Researcher: The target is an arsenate reductase from Aphanomyces, or possibly one domain of it, and the binder is an antibody Fv.

Target: MPTATVYLNFGCGTCRKAHDLLTAYMADPTNPKLDLTIVEYVKTKLDVATIKSLLSLLFPEDPSPSPLLMMRTTSEEFRTLKLDALDPVADREALIEAMSVEPLLIARPIFVKDGRAIIARPHDRLYELLKADYTRDEPHPVDDYC

Starting design: VH: EVQLVESGGGLIQPGGSLRLSCVVSGFTVSSYEMSWIRQAPGKGLEWVSVISYSGYTDYADSVKGRFTISRDSSQNTLYLQMNSLRAEDTAVYYCARLLSGSAAWGQGTLVTVSS VL: DIQMTQSPSPLSASVGDRVTITCQASQDIDNDLNWYQQKPGKAPKLLIHDASSLQAGVPSRFSGSGSGTDFTFTISSLQPEDIATYYCQQDFDLRTTFGGGTKVEIK

Folding the sequences together gives this model.
Amino acid sequence: MPTATVYLNFGCGTCRKAHDLLTAYMADPTNPKLDLTIVEYVKTKLDVATIKSLLSLLFPEDPSPSPLLMMRTTSEEFRTLKLDALDPVADREALIEAMSVEPLLIARPIFVKDGRAIIARPHDRLYELLKADYTRDEPHPVDDYC
Amino acid sequence: EVQLVESGGGLIQPGGSLRLSCVVSGFTVSSYEMSWIRQAPGKGLEWVSVISYSGYTDYADSVKGRFTISRDSSQNTLYLQMNSLRAEDTAVYYCARLLSGSAAWGQGTLVTVSS
Amino acid sequence: DIQMTQSPSPLSASVGDRVTITCQASQDIDNDLNWYQQKPGKAPKLLIHDASSLQAGVPSRFSGSGSGTDFTFTISSLQPEDIATYYCQQDFDLRTTFGGGTKVEIK
């Protein structure tokens, strides 16, 4: 039974929709069986090792992806911590550490399956890892709305 | 097949109590976010209450303290306990699973609060 | 709570007309906006979810667009069976809210 993990915050509408989609997917007996782990990462926090692993899984073709690519850069938390003043290359480790201390900085939901990860915004991006030949209608940038 | 069937509505005097039931089939009530929505005669749709899959509840300010949402997984049923009813609570009450892309609504049950 | 302001209300149009209904949110709600149709004595019927995604079985004359705070619902060619009240609804927040409704009538 393939294992998957979803990192989410239930205070976020996109996260609730992603959870509902996964719930319905697993309840449909015509779909492959899925062993899903749900991580409410705002409650538990994520350590630096986990954040680094997620970053590499999210952008596997980039040998050194910017931590900004998995961050809510327009959020209040990003602004309050003045992270826009950091150099994403020189201050890479500081950006990653900030996510481990303030989990609200992390873009959500993040879905991990079969050694791949995606930021499911909009939530139907989950089908990129659940279905062969899925295509999205239009890209939706990572943002700070929830 | 997904079905939601409300019951328990009726005529009640101000200050009275009613419990609405919503029997659910085709899915497990505790696995999804469930909501009560009401509509006063000739008026628009008004959200009343929600229970999350994890059991967290929230209420519209107009009913908070008087209404209680709950569920019973063994009966696959959603409830709305309505206490201290007022004339302005007169409405058709719908239970709904508001899943994006596959929303499901019952047909509603009428609650009339009148002297 | 997130306030949803819907206009016009009511709306009169002729069969075959292009009908446009707008919905404005009091804060940015991304694309978390749904459109419902309700006929008298019936439960609301979801037509469009996530601002622009058409429900299966809904005729292609119905469409939605927008993101952020400003959303538009369009009936490209009004049919007699489209006489109904239309509601927008945000599901950005757990405390979901509805617009005031737009009753569409034939002139």

How does the antibody sit?

Modeller: All structures and outcomes here are computed, and none has experimental support. Numbering is sequential along each chain; residues marked VH or VL are the antibody's, and the rest are the target's.

The antibody covers a helix bearing R16 and K17. VH E33 forms a salt bridge with R16, while VL D32, D50 and D91 pair with K17. VH Y32 rests against T23, VH Y53 against F10 and H19, and VH L99 against D20. VL D30 pairs with R121.

Researcher: How does the mutant VH Y32L/E33Y fare?

Modeller: It is a much poorer predicted binder, with no reliable placement on the target. The swaps remove the ring against T23 and the charge facing R16, and either loss could matter.

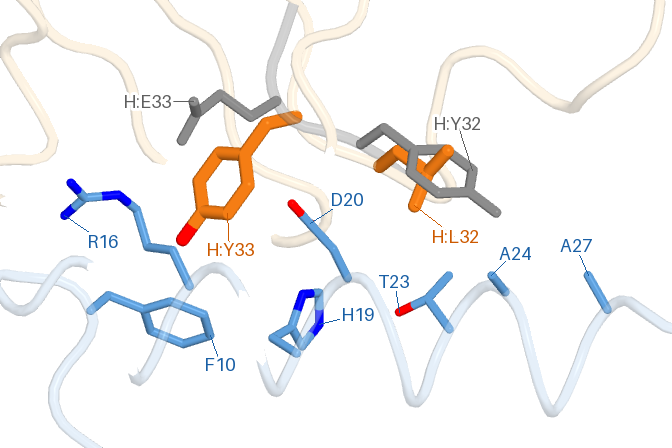
VH Y32L/E33Y near the target's R16 and T23, with old side chains gray, new ones orange and target residues blue. In every panel, a dashed line is a polar contact in that particular model; only those that persist from model to model count as bonds in the text.

Researcher: What about VH G101Y with VL L94F/T96Y?

Modeller: The calculation favors it, making it the best design so far. These positions had little or no contact. Now VH Y101 lies against L21 and H123, VL F94 meets F10 and R16, and VL Y96 hydrogen-bonds to R16. The rings probably fill unused space, though their contributions cannot be separated.

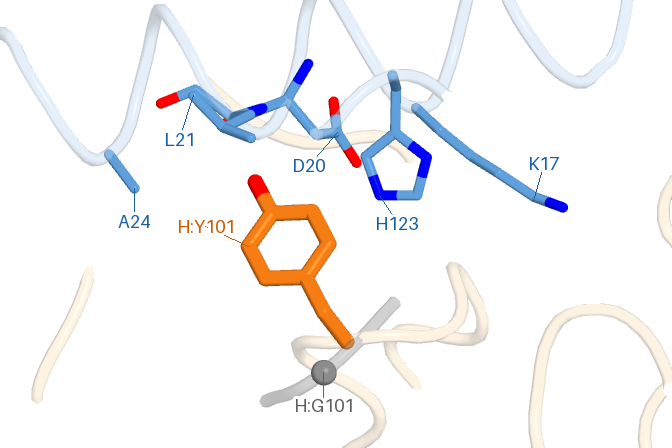
VH G101Y beside the target's D20, L21 and H123.

Researcher: Building on that, VL F92M/F94M?

Modeller: Predicted binding is essentially unchanged, so neither swap is kept. VL M92 retains the phenylalanine's contacts with Y145 and C146 and its backbone bond to G13. VL M94 loses F10 but still meets R16. Flexible, nonpolar side chains seem adequate substitutes here.

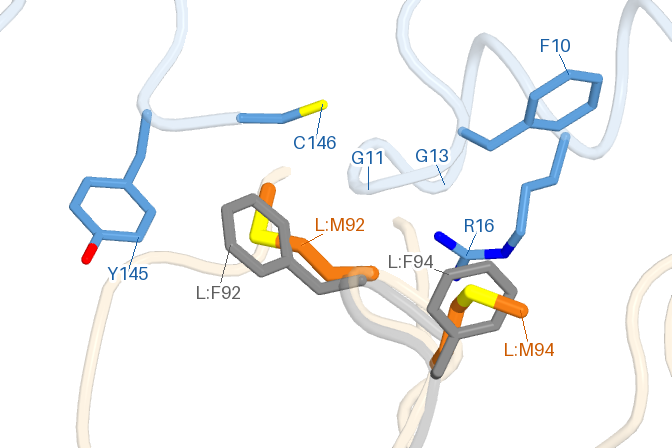
VL F92M/F94M with the target's F10, G13, R16 and Y145.

Researcher: And VH Y32L/Y53E?

Modeller: That is strongly disfavored by the calculation, and the antibody shifts. VH L32 keeps the tyrosine's contact with D20 but loses T23, while VH E53 gives up F10 and H19. A charged carboxylate is probably a poor replacement for a ring on that partly aromatic patch.

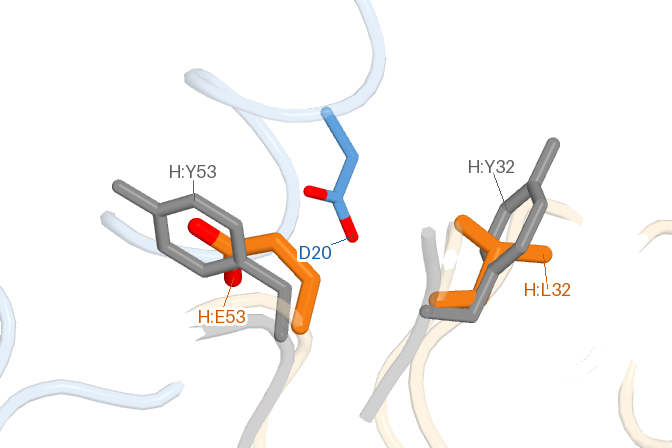
VH Y32L/Y53E near the target's D20, with the old binder laid onto the new pose.

Researcher: What happens with VL D30N/D91Y/Y96S?

Modeller: The prediction stays about level, and the swaps are dropped. VL N30 loses the R121 salt bridge but escapes the like charge of D144 and touches Y145. VL Y91 still lies against K17 without pairing charges, and VL S96 loses the bond to R16. New contacts, including VH S102 with D20, may offset these losses.

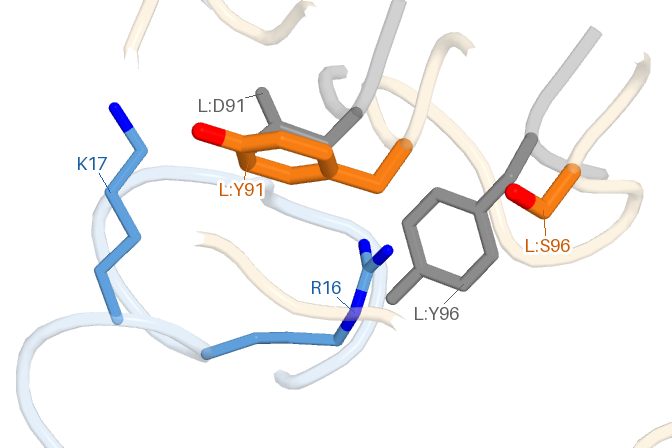
VL D91Y/Y96S beside the target's R16 and K17.

Researcher: How about VH L99N with VL D50E?

Modeller: This mutant is a poorer predicted binder. VH N99 keeps R16 but loses D20. The longer VL E50 bonds to T14 and H123 instead of K17, and in the shifted pose VL D32 also leaves K17. The new hydrogen bonds apparently do not repay what is lost.

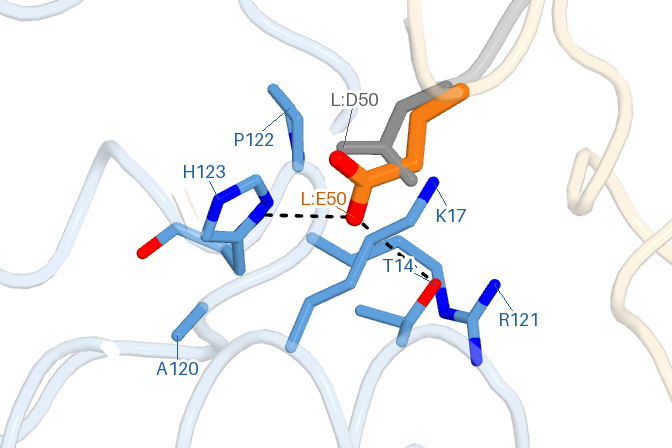
VL D50E among the target's T14, K17 and H123, with the old binder laid onto the new pose.

Researcher: Take VH E33D with VL D50G/D91P.

Modeller: The calculation disfavors it heavily, and the antibody docks differently. The shorter VH D33 bonds to H123 instead of R16, VL G50 has no steady contact, and VL P91 holds K17 only through a backbone bond. Losing three salt bridges together plausibly unseats the original pose.

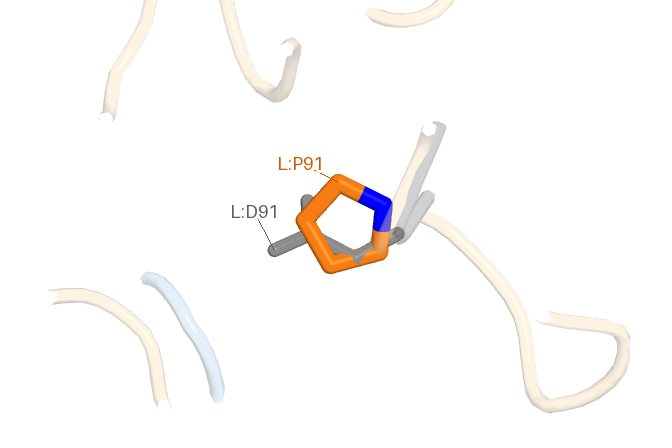
VL D91P, with the old binder laid onto the new pose and no target residue near enough to draw.

Researcher: What of VH Y53R/Y101Q with VL D91Y?

Modeller: Predicted binding is far poorer, and no dependable pose emerges. The rings covering F10 and H19 and covering L21 and H123 give way to flexible polar chains, and K17 loses an acidic partner. VL D91Y was tolerated in another combination, which points toward the VH swaps without proving it.

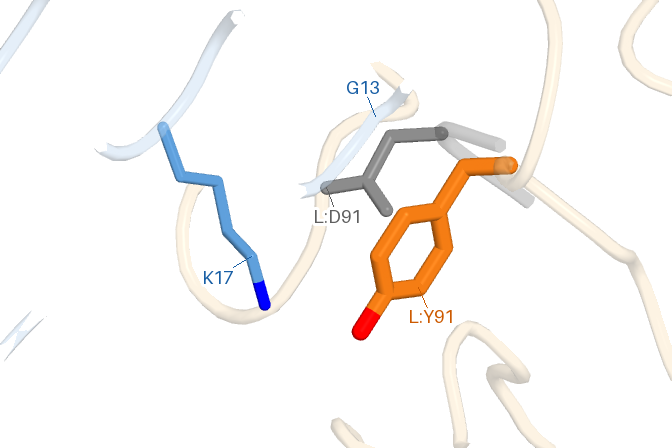
VL D91Y near the target's G13 and K17.

Researcher: And VH Y53Q with VL D91S?

Modeller: It is a much poorer predicted binder, with no trustworthy pose. Serine cannot form a salt bridge with K17, and glutamine lacks the flat face that covered F10 and H19. Three different replacements of VH Y53 now accompany large losses, although never as lone swaps.

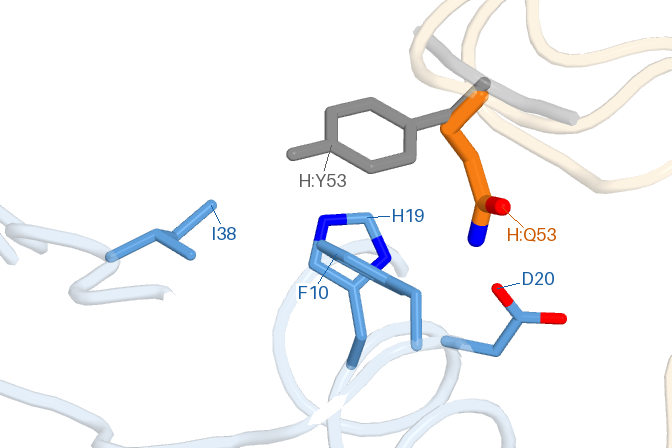
VH Y53Q, laid onto the earlier design's pose, near the target's F10, H19 and I38.

Researcher: What does VL D32E/D50P do?

Modeller: It gives a better predicted binder and becomes the best design so far. With one more methylene, VL E32 keeps the K17 salt bridge while reaching G13 and hydrogen-bonding to T14. VL P50 only grazes K17, but VH L99 now meets that lysine and VH R97 pairs with D20. These gains seem to outweigh the lost bridge.

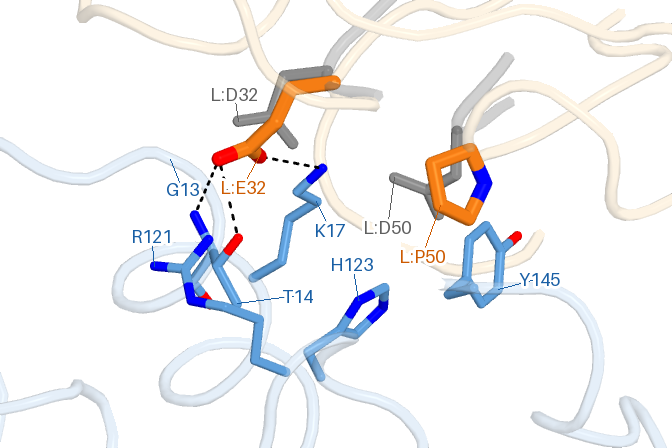
VL D32E/D50P around the target's G13, T14 and K17.

Researcher: From there, VH L99V with VL S53D/F92Y?

Modeller: The calculation is strongly against it. Where leucine lay across R16, K17 and D20, the shorter VH V99 only brushes R16 and D20. VL Y92 loses a backbone bond to R16, and VL 53 makes no steady contact either way. The pose shifts and the VH R97 bridge breaks; reduced reach at VH 99 may contribute.

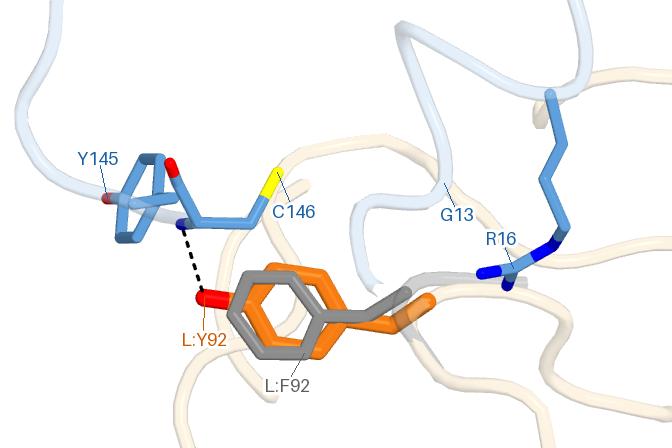
VL F92Y beside the target's G13, R16 and Y145.

Researcher: How does VH A103E with VL D30R/P50D come out?

Modeller: It is favored by the calculation and takes over as the best design so far. VL R30 trades R121 for a salt bridge with D143 and lies against Y145, so a positive charge seems to suit this acidic tail. The restored VL D50 pairs with K17 and bonds to H123. As the pose shifts, the backbones of VH S100 and Y101 bond to D20, which VH R97 releases. VH E103 has no steady contact, leaving its role unexplained.

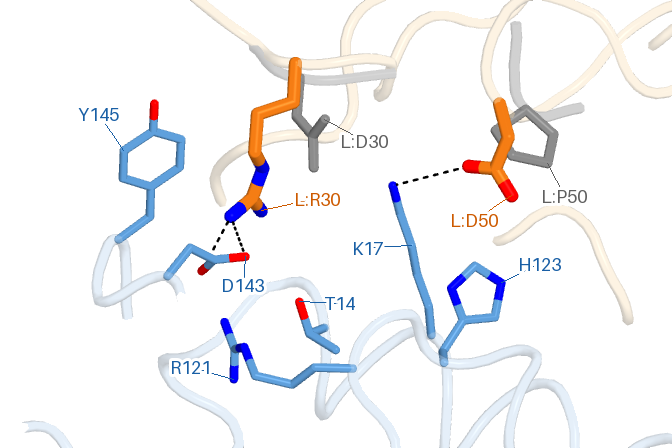
VL D30R/P50D with the target's K17, H123, D143 and Y145, the old binder laid onto the new pose.

Researcher: On that design, VH Y32I/Y101W with VL R30W?

Modeller: The result is a far poorer predicted binder with no convincing pose. The swaps remove the ring against T23 and the charge facing D143. Tryptophan also lacks the hydroxyl of VH Y101 and may be too bulky for its place by D20, L21 and H123.

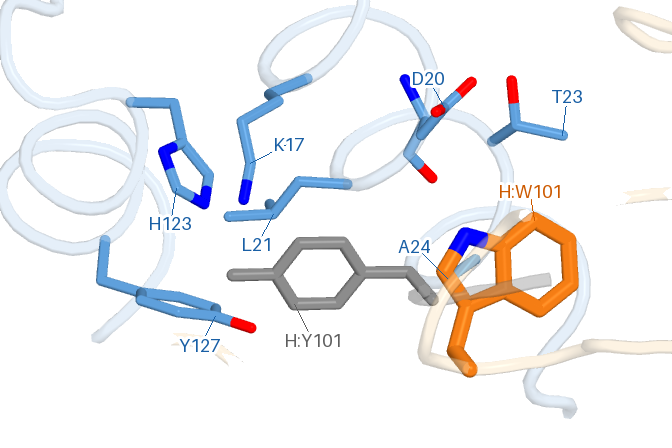
VH Y101W among the target's D20, L21 and H123.

Researcher: What about VH L99N with VL D50H/D91Y?

Modeller: It is sharply disfavored by the calculation, and its placement is uncertain. K17 loses two of its three acidic partners, while a smaller polar side chain replaces the leucine against R16 and D20. Both changes could loosen the center of the interface.

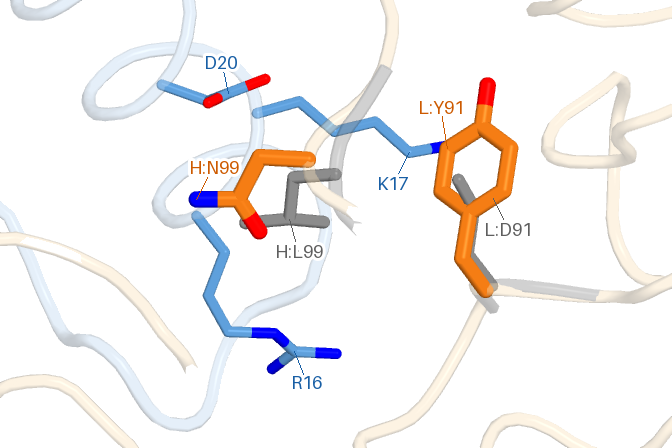
VH L99N and VL D91Y, laid onto the earlier design's pose, near the target's R16, K17 and D20.

Researcher: And VH E33L/L99K with VL E32F?

Modeller: Predicted binding falls steeply, without a reliable pose. R16 and K17 each lose a salt bridge, and VH K99 would bring a positive charge near both, probably adding repulsion.

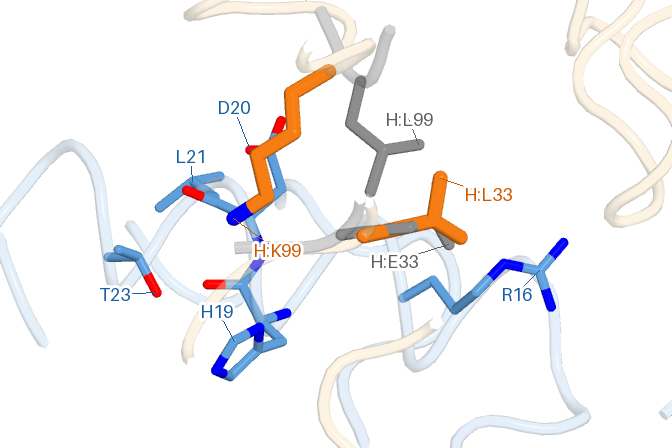
VH E33L/L99K, laid onto the earlier design's pose, near the target's R16 and D20.

Researcher: Which design is best overall, and what does this target want?

Modeller: The best carries VH G101Y/A103E and VL D30R/D32E/L94F/T96Y. It is a far better predicted binder than the start, with a confidently modelled interface.

Final design: VH: EVQLVESGGGLIQPGGSLRLSCVVSGFTVSSYEMSWIRQAPGKGLEWVSVISYSGYTDYADSVKGRFTISRDSSQNTLYLQMNSLRAEDTAVYYCARLLSYSEAWGQGTLVTVSS VL: DIQMTQSPSPLSASVGDRVTITCQASQDIRNELNWYQQKPGKAPKLLIHDASSLQAGVPSRFSGSGSGTDFTFTISSLQPEDIATYYCQQDFDFRYTFGGGTKVEIK

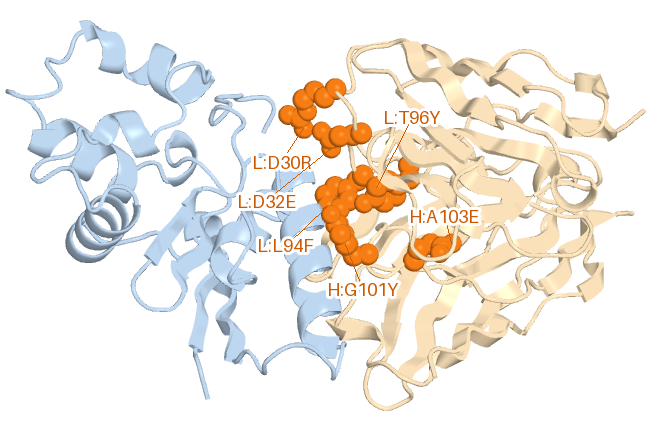
The whole final complex, with the target pale blue, the binder pale orange and side chains that differ from the start as orange spheres.

The predictions favor acids around the target's basic pair: VH E33 for R16, and VL E32, D50 and D91 for K17. They favor tyrosines at VH 32 against T23, VH 53 against F10, H19 and I38, and VH 101 against L21 and H123. VH L99 spans R16 and D20, VH 100 to 102 hydrogen-bond to D20, and VL R30 meets D143 and Y145. VL 92 and 94 accept phenylalanine or methionine.

Losing one salt bridge to K17 can be tolerated. The calculation disfavors mutants that strip several acids from the basic pair or replace VH Y32, Y53, L99 or Y101. Since the swaps always come in combination, each preference for a single position remains an inference.